The target is a DUF3426 domain-containing protein from a Candidatus Rokubacteria bacterium, and the sequence used here may be a single domain of it.

Target sequence: MRTARRRWAWIASLLATLTAAGTVAAPTPAVSGGSATLTPLVLGWESYFKVEWEAAQRNGRAVVRGIVLNDWGFPAARVQLLIESLDERGAVVGQRVAWLGAGILTPGSRAYFEEAAPRPAPSYRVRVFAFEWVQAGGDDRR

The starting design is an 80-residue minibinder: QPPPRYSPEERRELDRRLRRIHRRLFGDDADSEEGRWGFRILYNHMALEGGPRWSDEELRRAARRFARQFRLYQAQQRQQ

In silico complex, binder last:
Amino acid sequence: MRTARRRWAWIASLLATLTAAGTVAAPTPAVSGGSATLTPLVLGWESYFKVEWEAAQRNGRAVVRGIVLNDWGFPAARVQLLIESLDERGAVVGQRVAWLGAGILTPGSRAYFEEAAPRPAPSYRVRVFAFEWVQAGGDDRR
Amino acid sequence: QPPPRYSPEERRELDRRLRRIHRRLFGDDADSEEGRWGFRILYNHMALEGGPRWSDEELRRAARRFARQFRLYQAQQRQQ
Repeated sequence: MRTARRRWAWIASLLATLTAAGTVAAPTPAVSGGSATLTPLVLGWESYFKVEWEAAQRNGRAVVRGIVLNDWGFPAARVQLLIESLDERGAVVGQRVAWLGAGILTPGSRAYFEEAAPRPAPSYRVRVFAFEWVQAGGDDRR
Repeated sequence: QPPPRYSPEERRELDRRLRRIHRRLFGDDADSEEGRWGFRILYNHMALEGGPRWSDEELRRAARRFARQFRLYQAQQRQQ
């Protein structure tokens, strides 16, 4: 289920992450929209999770904080987030994968996160990078 | 709503097919701790996304995309 929460990307951009102007140090090799940009390991994650985020500052450092809702019927384990820094045109200029840190995210539950931004930027995006479903009694892995 | 479940036999066959593909893509790294973790994610995803019904070519295509992203992830982690 996609919700109006996807429009939260405007919230992250609206929250004036324009403080990126203070970070004109030597440019790091940005992971741009080219073929080298990291994408989620698990396609279709959007059908299972809803993610909300906002930009913030912690001890003078740019962070991205928010929630991940498990909007599906199975418990999820080992959830990783893909945190992206976006320029004014929405191009990816930095990426960081971070563990959600919540252990098992049960159906319908939410987990809070606060993660360092890959770099300060006008806006950010948070996606689910990887996760595993916990299935009761049905795992036949060899 | 969760996707339909597949029979244990179908899931075991998917497991066998994916292990062969994963081994080809990762070589000896398939047996490493990180390689085994990557396989769990790949299998877990394919088992729920209709993978048991996919052709070998479809599985290989999906696994190659996965492997490329997994290697990009590994490279980024080394730089962090």

The site on the target combines a loop running from Ala36 to Leu43, a strand surface that includes Gln80, Gln95, Val97, Trp99 and Phe129, and further loops carrying Phe74, Arg78, Glu132 and Trp133. The binder faces it mainly with its second and third helices. All structures and effects described here come from computational prediction, and none has been measured. Each design adds one mutation to the parent, meaning the best design so far.

Design 1 makes Y73L in the binder's third helix, and on a quick pass it seems to hurt predicted binding badly. Tyr73 packs against the target's Leu38, Val97 and Phe129 and hydrogen bonds to its Gln80. Leucine keeps the nonpolar contacts but has no hydroxyl to offer Gln80, and the binder shifts. The position probably needs the polar tip of tyrosine, the reach of its ring, or both. The starting design remains the parent.

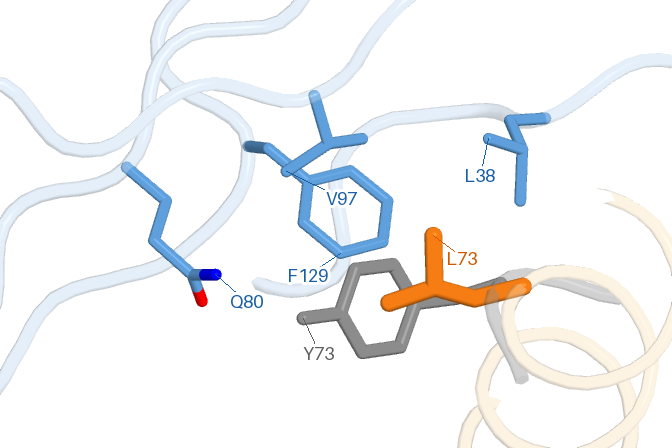
Y73L beside the target's Leu38, Gln80, Val97 and Phe129, with the old side chain in gray, the new one in orange and target residues in blue. These views use one predicted model apiece and draw its polar contacts as dashes; the description keeps to bonds found in a majority of the models.

With R65E, also in the third helix, computed binding comes out far weaker than for the parent. Arg65 hydrogen bonds to the target's Thr39 and to the backbone of Pro40, and it lies against Leu43. Glutamate is shorter and cannot donate those bonds, and it finds no lasting partner. The binder moves and picks up hydrogen bonds through its Trp37 and His45, which evidently do not compensate.

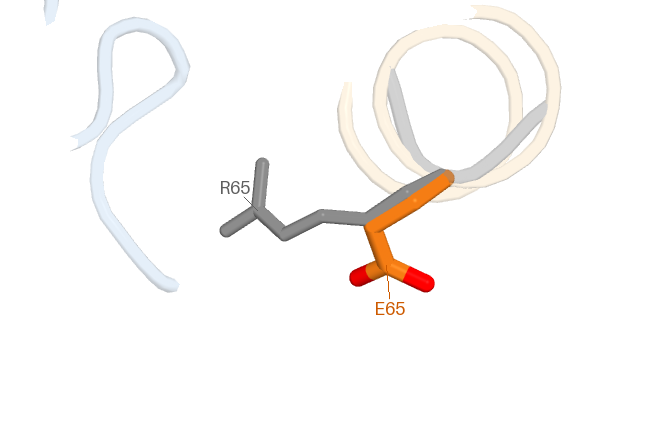
R65E, with the old binder overlaid on the new pose and no target residue near enough to be drawn.

With F66H, at the next position along, the modelled hold of the binder on the target loosens. Phe66 rests on the target's Leu41. Histidine still touches it, but a smaller, more polar ring is likely a poorer partner for leucine. The pose also changes, adding some contacts from the second helix while the binder's Tyr73 loses the target's Leu38.

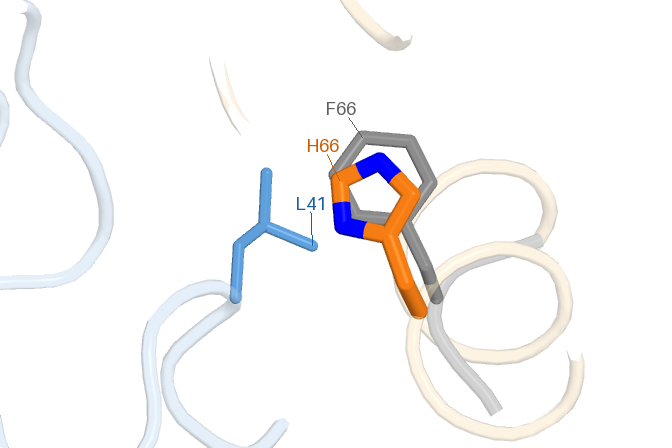
F66H next to the target's Leu41.

Grafting P2Y onto the parent leaves its predicted grip about the same. Pro2, in the binder's N-terminal loop, touches the target's Phe74, and the larger tyrosine reaches Trp72 as well. As the binder resettles, other contacts are traded, including the loss of the hydrogen bond from its Gln76 to the target's Gln95. The extra aromatic contact brings no net benefit, and Pro2 stays.

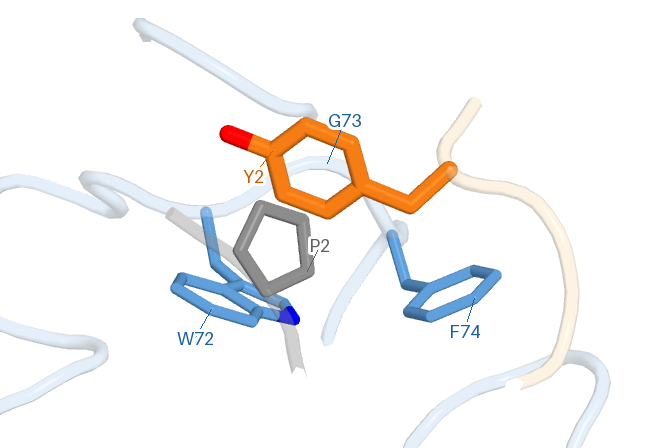
P2Y near the target's Trp72, Gly73 and Phe74, with the old binder overlaid on the new pose.

Carrying R65S, the binder is predicted to be severely impaired relative to the parent. Serine can form hydrogen bonds, but it is probably too short to span the gap to the target's Thr39 and Pro40. In the altered pose it only grazes the target's Ile11. The binder's Gln69 also stops packing against Thr39, and its Gln76 lets go of Gln95.

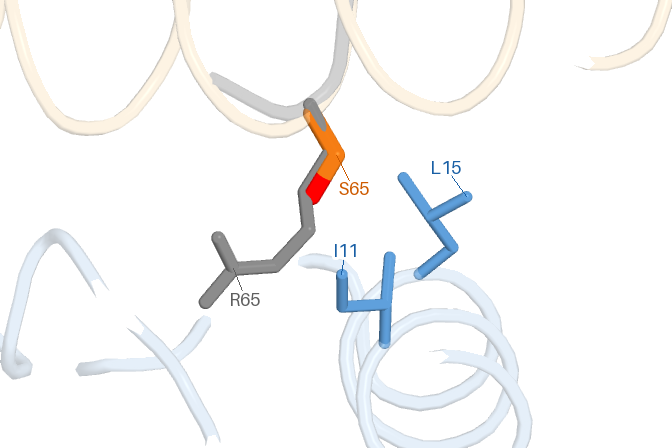
R65S with the target's Ile11 and Leu15, the old binder superposed on the new pose.

Once R65A is in the sequence, affinity is expected to be much lower. Alanine suits a helix and carries no charge, yet it retains none of the arginine's contacts with the target loop, and the binder again shifts. Acidic, small polar and small nonpolar replacements all fare badly here, which suggests that the common cause is losing the length and hydrogen bond donors of arginine.

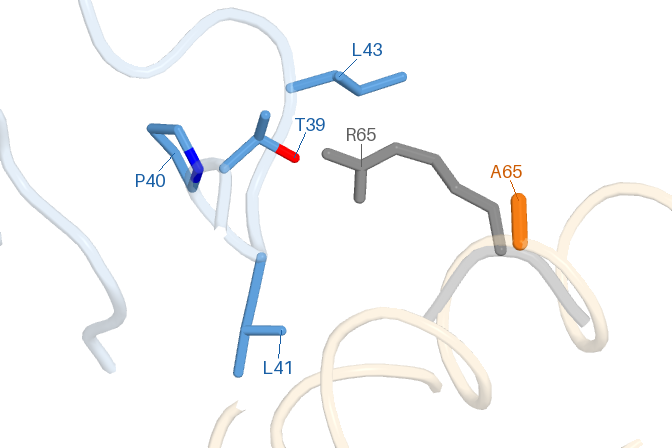
R65A facing the target's Thr39, Pro40, Leu41 and Leu43.

Design 7 makes N44Q in the second helix, and at first pass it seems to help predicted binding. Asn44 packs against the target's Glu132 and Trp133 and hydrogen bonds to the Trp133 backbone. Glutamine, one methylene longer, keeps both interactions with Trp133 and gives up the Glu132 contact. The binder adjusts so that its Trp37 hydrogen bonds to Glu132, while its Leu48 eases away from Trp133. The longer amide may allow a more comfortable spacing, but the contacts do not settle this, since that Trp37 bond also appears in designs that gain nothing. N44Q is carried forward in the new parent.

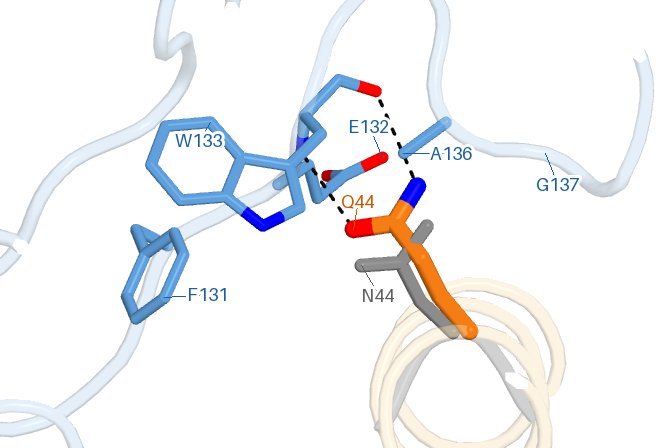
N44Q among the target's Phe131, Glu132, Trp133, Ala136 and Gly137, with the old binder overlaid on the new pose.

With Y43F, computed binding comes out about equal to that of the new parent. Neither tyrosine nor phenylalanine at this second-helix position makes a persistent contact with the target. The pose moves, but the hydroxyl appears to have no role at the interface. The mutation is not kept.

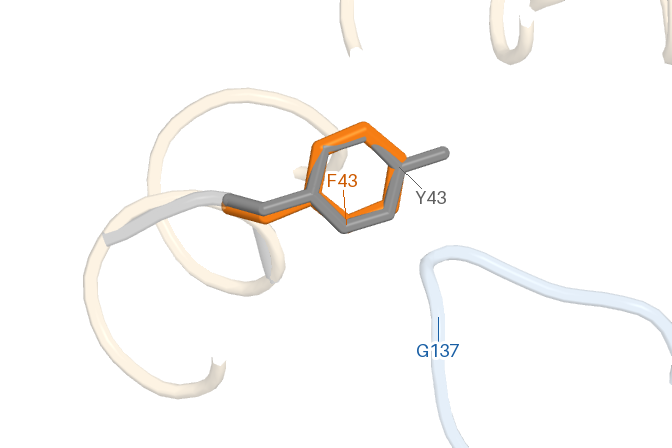
Y43F near the target's Gly137, with the old binder superposed on the new pose.

With Q44T, the predicted hold on the target loosens. Threonine still packs against the target's Trp133 but loses the hydrogen bond that Gln44 makes to its backbone. New packing from the binder's Trp37, Arg40 and Leu48 does not make up the difference. Asparagine and glutamine both make that bond and the short, branched threonine does not, so an amide that reaches the backbone seems to matter. Gln44 stays.

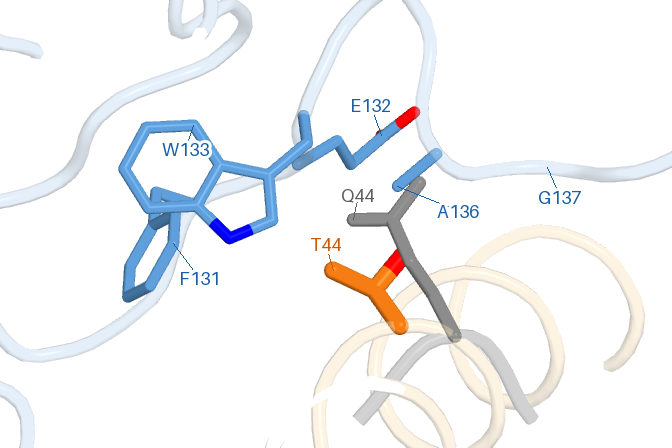
Q44T among the target's Phe131, Glu132, Trp133, Ala136 and Gly137.

Grafting P3L onto the parent leaves its modelled grip essentially unchanged. Position 3 is in the binder's N-terminal loop, where neither proline nor leucine stays in touch with the target. The added nonpolar surface apparently has nothing to bury itself against, and the parent is retained.

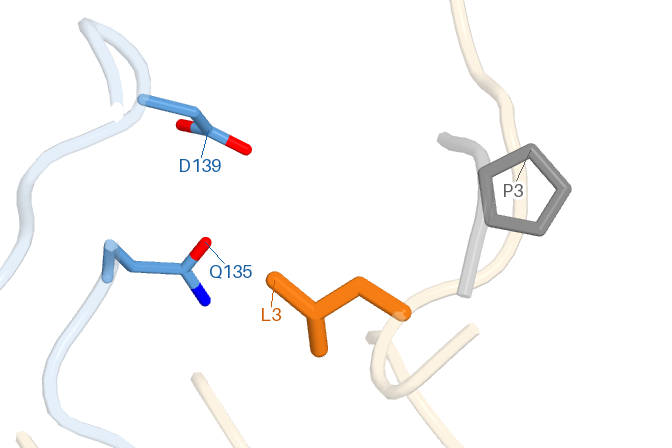
P3L with the target's Gln135 and Asp139, the old binder overlaid on the new pose.

Carrying I41W, the binder is greatly impaired in predicted binding relative to the parent. The binder's Ile41, in the second helix, only brushes the target's Leu41, Val42 and the stretch from Ala130 to Glu132. Tryptophan packs against Leu41, Val42, Gln80, Trp99 and Ala130, which looks like a better-filled space. However, the binder is displaced: its Arg65 loses the hydrogen bonds to the target's Thr39 and Pro40, and its Trp37 loses the one to Glu132. The bulky ring probably wedges the binder out of position, at a cost that exceeds the local gain.

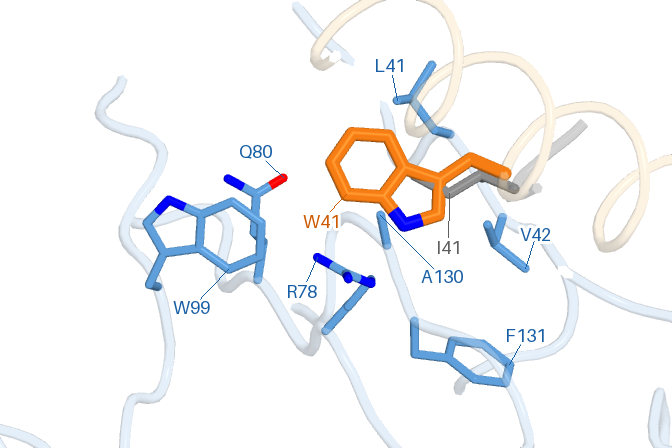
I41W among the target's Leu41, Val42, Arg78, Gln80, Trp99, Ala130 and Phe131, with the old binder overlaid on the new pose.

Once Q79M is in the sequence, affinity is expected to be about the same. This position, at the end of the third helix, has no stable target contact with either side chain. A salt bridge appears elsewhere, between the binder's Arg11 and the target's Asp139, without an evident benefit. The mutation is dropped.

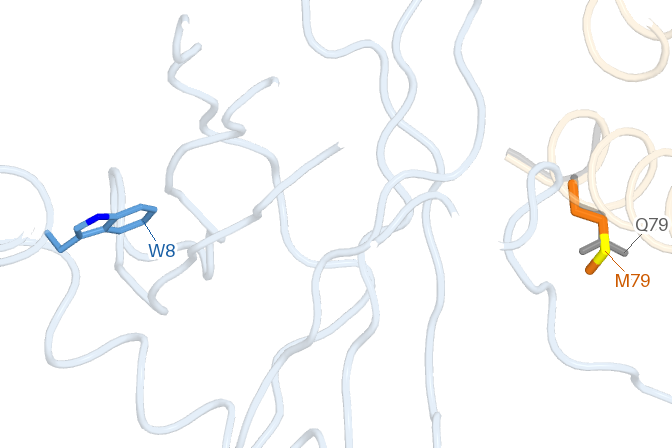
Q79M and the target's Trp8.

Design 13 makes L72M in the third helix, and on a quick pass it seems neutral for predicted binding. The binder's Leu72 lies against the target's Ala36. The longer, more flexible methionine extends that contact to Thr37 and Leu38 as the pose adjusts. Either side chain seems to cover this end of the target loop adequately, so Leu72 stays.

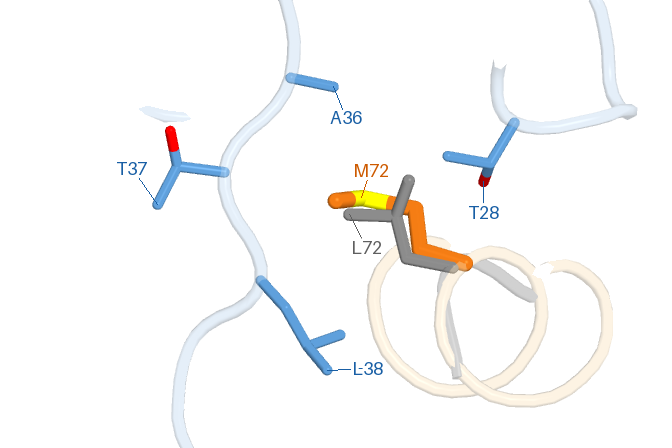
L72M beside the target's Thr28, Ala36, Thr37 and Leu38, with the old binder superposed on the new pose.

With L72A, computed binding comes out weaker than for the parent. Alanine loses the packing on the target's Ala36 and makes only glancing contact with Thr37 and Leu38. Taken with the methionine result, this suggests that position 72 needs enough nonpolar bulk to reach the loop, with little reward for going further.

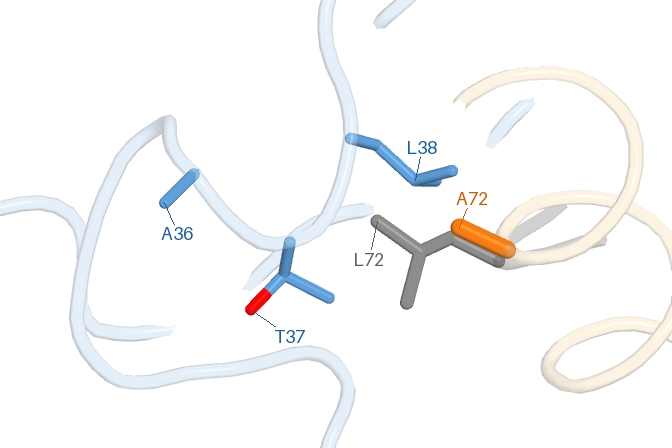
L72A beside the target's Ala36, Thr37 and Leu38.

With L48I, the modelled hold on the target is much as before. In the parent, Leu48 of the second helix sits just at the edge of contact with the target's Trp133, and isoleucine packs against it more closely. The isomers have the same size and similar chemistry, and the closer fit apparently adds too little to matter. Leu48 is retained.

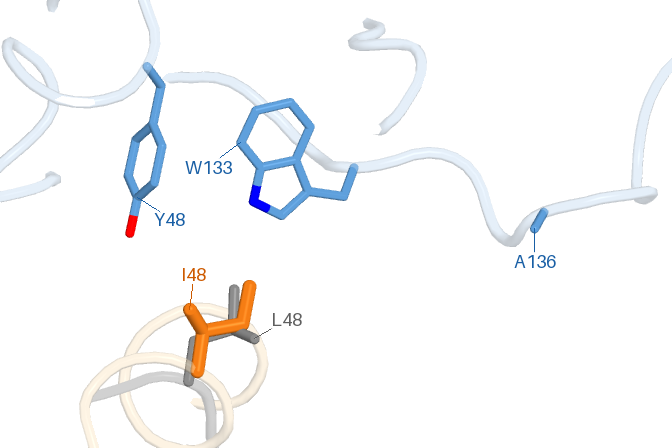
L48I with the target's Tyr48, Trp133 and Ala136.

Grafting F70D onto the parent sharply loosens its predicted grip. Phe70, one turn of the third helix from Phe66, packs against the same target residue, Leu41. Aspartate hardly reaches it and puts a negative charge beside a nonpolar side chain, where shedding water is likely to be costly. The binder shifts, and although its Trp37 comes into contact with Leu41, that does not rescue the design.

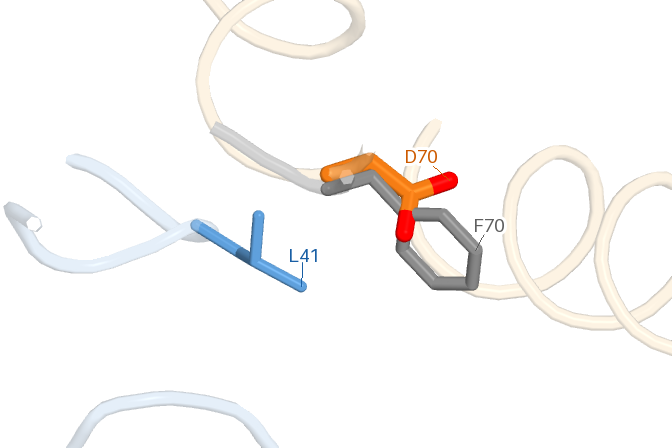
F70D next to the target's Leu41.

Carrying F70L, the binder is impaired in computed binding relative to the parent, though less severely than with aspartate. Leucine preserves the packing on the target's Leu41, and the binder's Trp37 again joins in. The order of phenylalanine, then leucine, then aspartate suggests that nonpolar character helps here and that a broad aromatic ring covers Leu41 best. Phe70 stays.

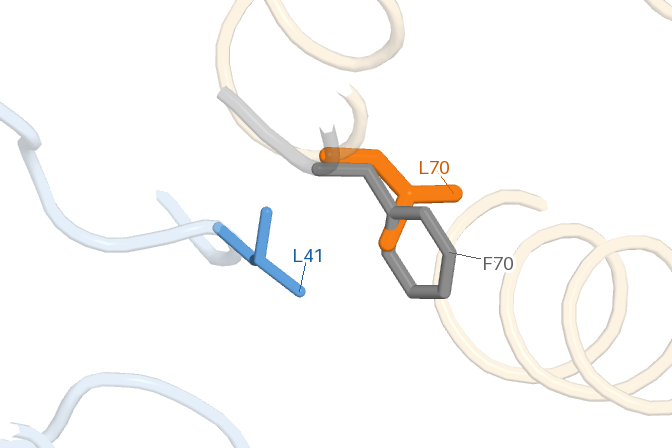
F70L next to the target's Leu41.

Once W37R is in the sequence, affinity is predicted to be higher. In the parent, Trp37 of the second helix packs against the target's Gln80 and hydrogen bonds to Glu132. Arginine forms a salt bridge with Glu132, hydrogen bonds to Gln80 and to the backbone of Arg78, and lies against Trp99. It also brings a positive charge close to that of Arg78, but the favorable interactions appear to outweigh the repulsion. A flexible chain ending in a charged hydrogen bond donor seems to suit this largely polar patch better than a rigid indole does. W37R is carried forward.

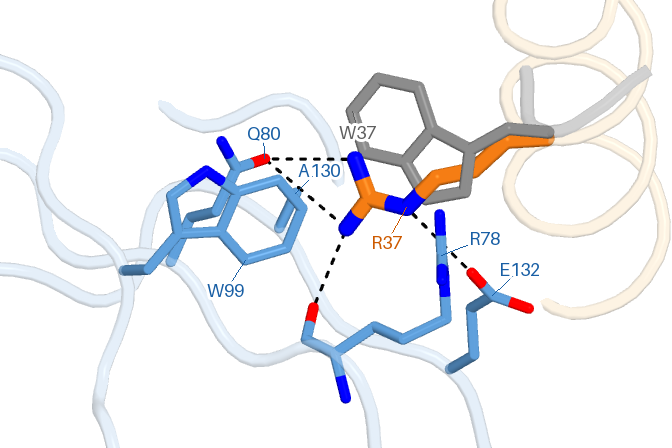
W37R among the target's Arg78, Gln80, Trp99, Ala130 and Glu132.

The best design overall carries N44Q and W37R. It is predicted to bind better than the starting design, and its interface is modelled with confidence.

Final sequence: QPPPRYSPEERRELDRRLRRIHRRLFGDDADSEEGRRGFRILYQHMALEGGPRWSDEELRRAARRFARQFRLYQAQQRQQ

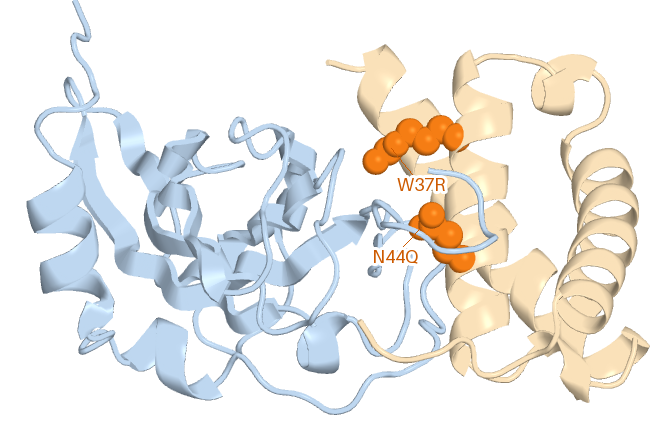
The whole final complex, with the target in pale blue, the binder in pale orange and the side chains that differ from the start as orange spheres.

For this target, the predictions favor a third helix that engages the loop from Ala36 to Leu43 and the adjoining strands through both hydrogen bonds and packing. That means arginine at binder position 65 to reach the target's Thr39 and Pro40, phenylalanines at 66 and 70 to cover its Leu41, leucine or methionine at 72, and tyrosine at 73 to meet Val97 and Phe129 while bonding to Gln80. On the second helix, they favor arginine at 37 for the patch around the target's Gln80 and Glu132, and glutamine at 44 for the Trp133 backbone. The binder's Arg40, His45, Glu49 and Gln69 also contact the target but are not varied, so their importance is untested.

The predictions argue against shortening the side chains at binder positions 65, 72 and 73, putting threonine at 44, placing polar or smaller residues against the target's Leu41, and forcing tryptophan into binder position 41. The mutations tried at 2, 3, 43, 48 and 79 make little difference. Added contact alone is a poor guide to predicted binding here, especially when it comes at the expense of the hydrogen bonds from Arg65 to the target loop.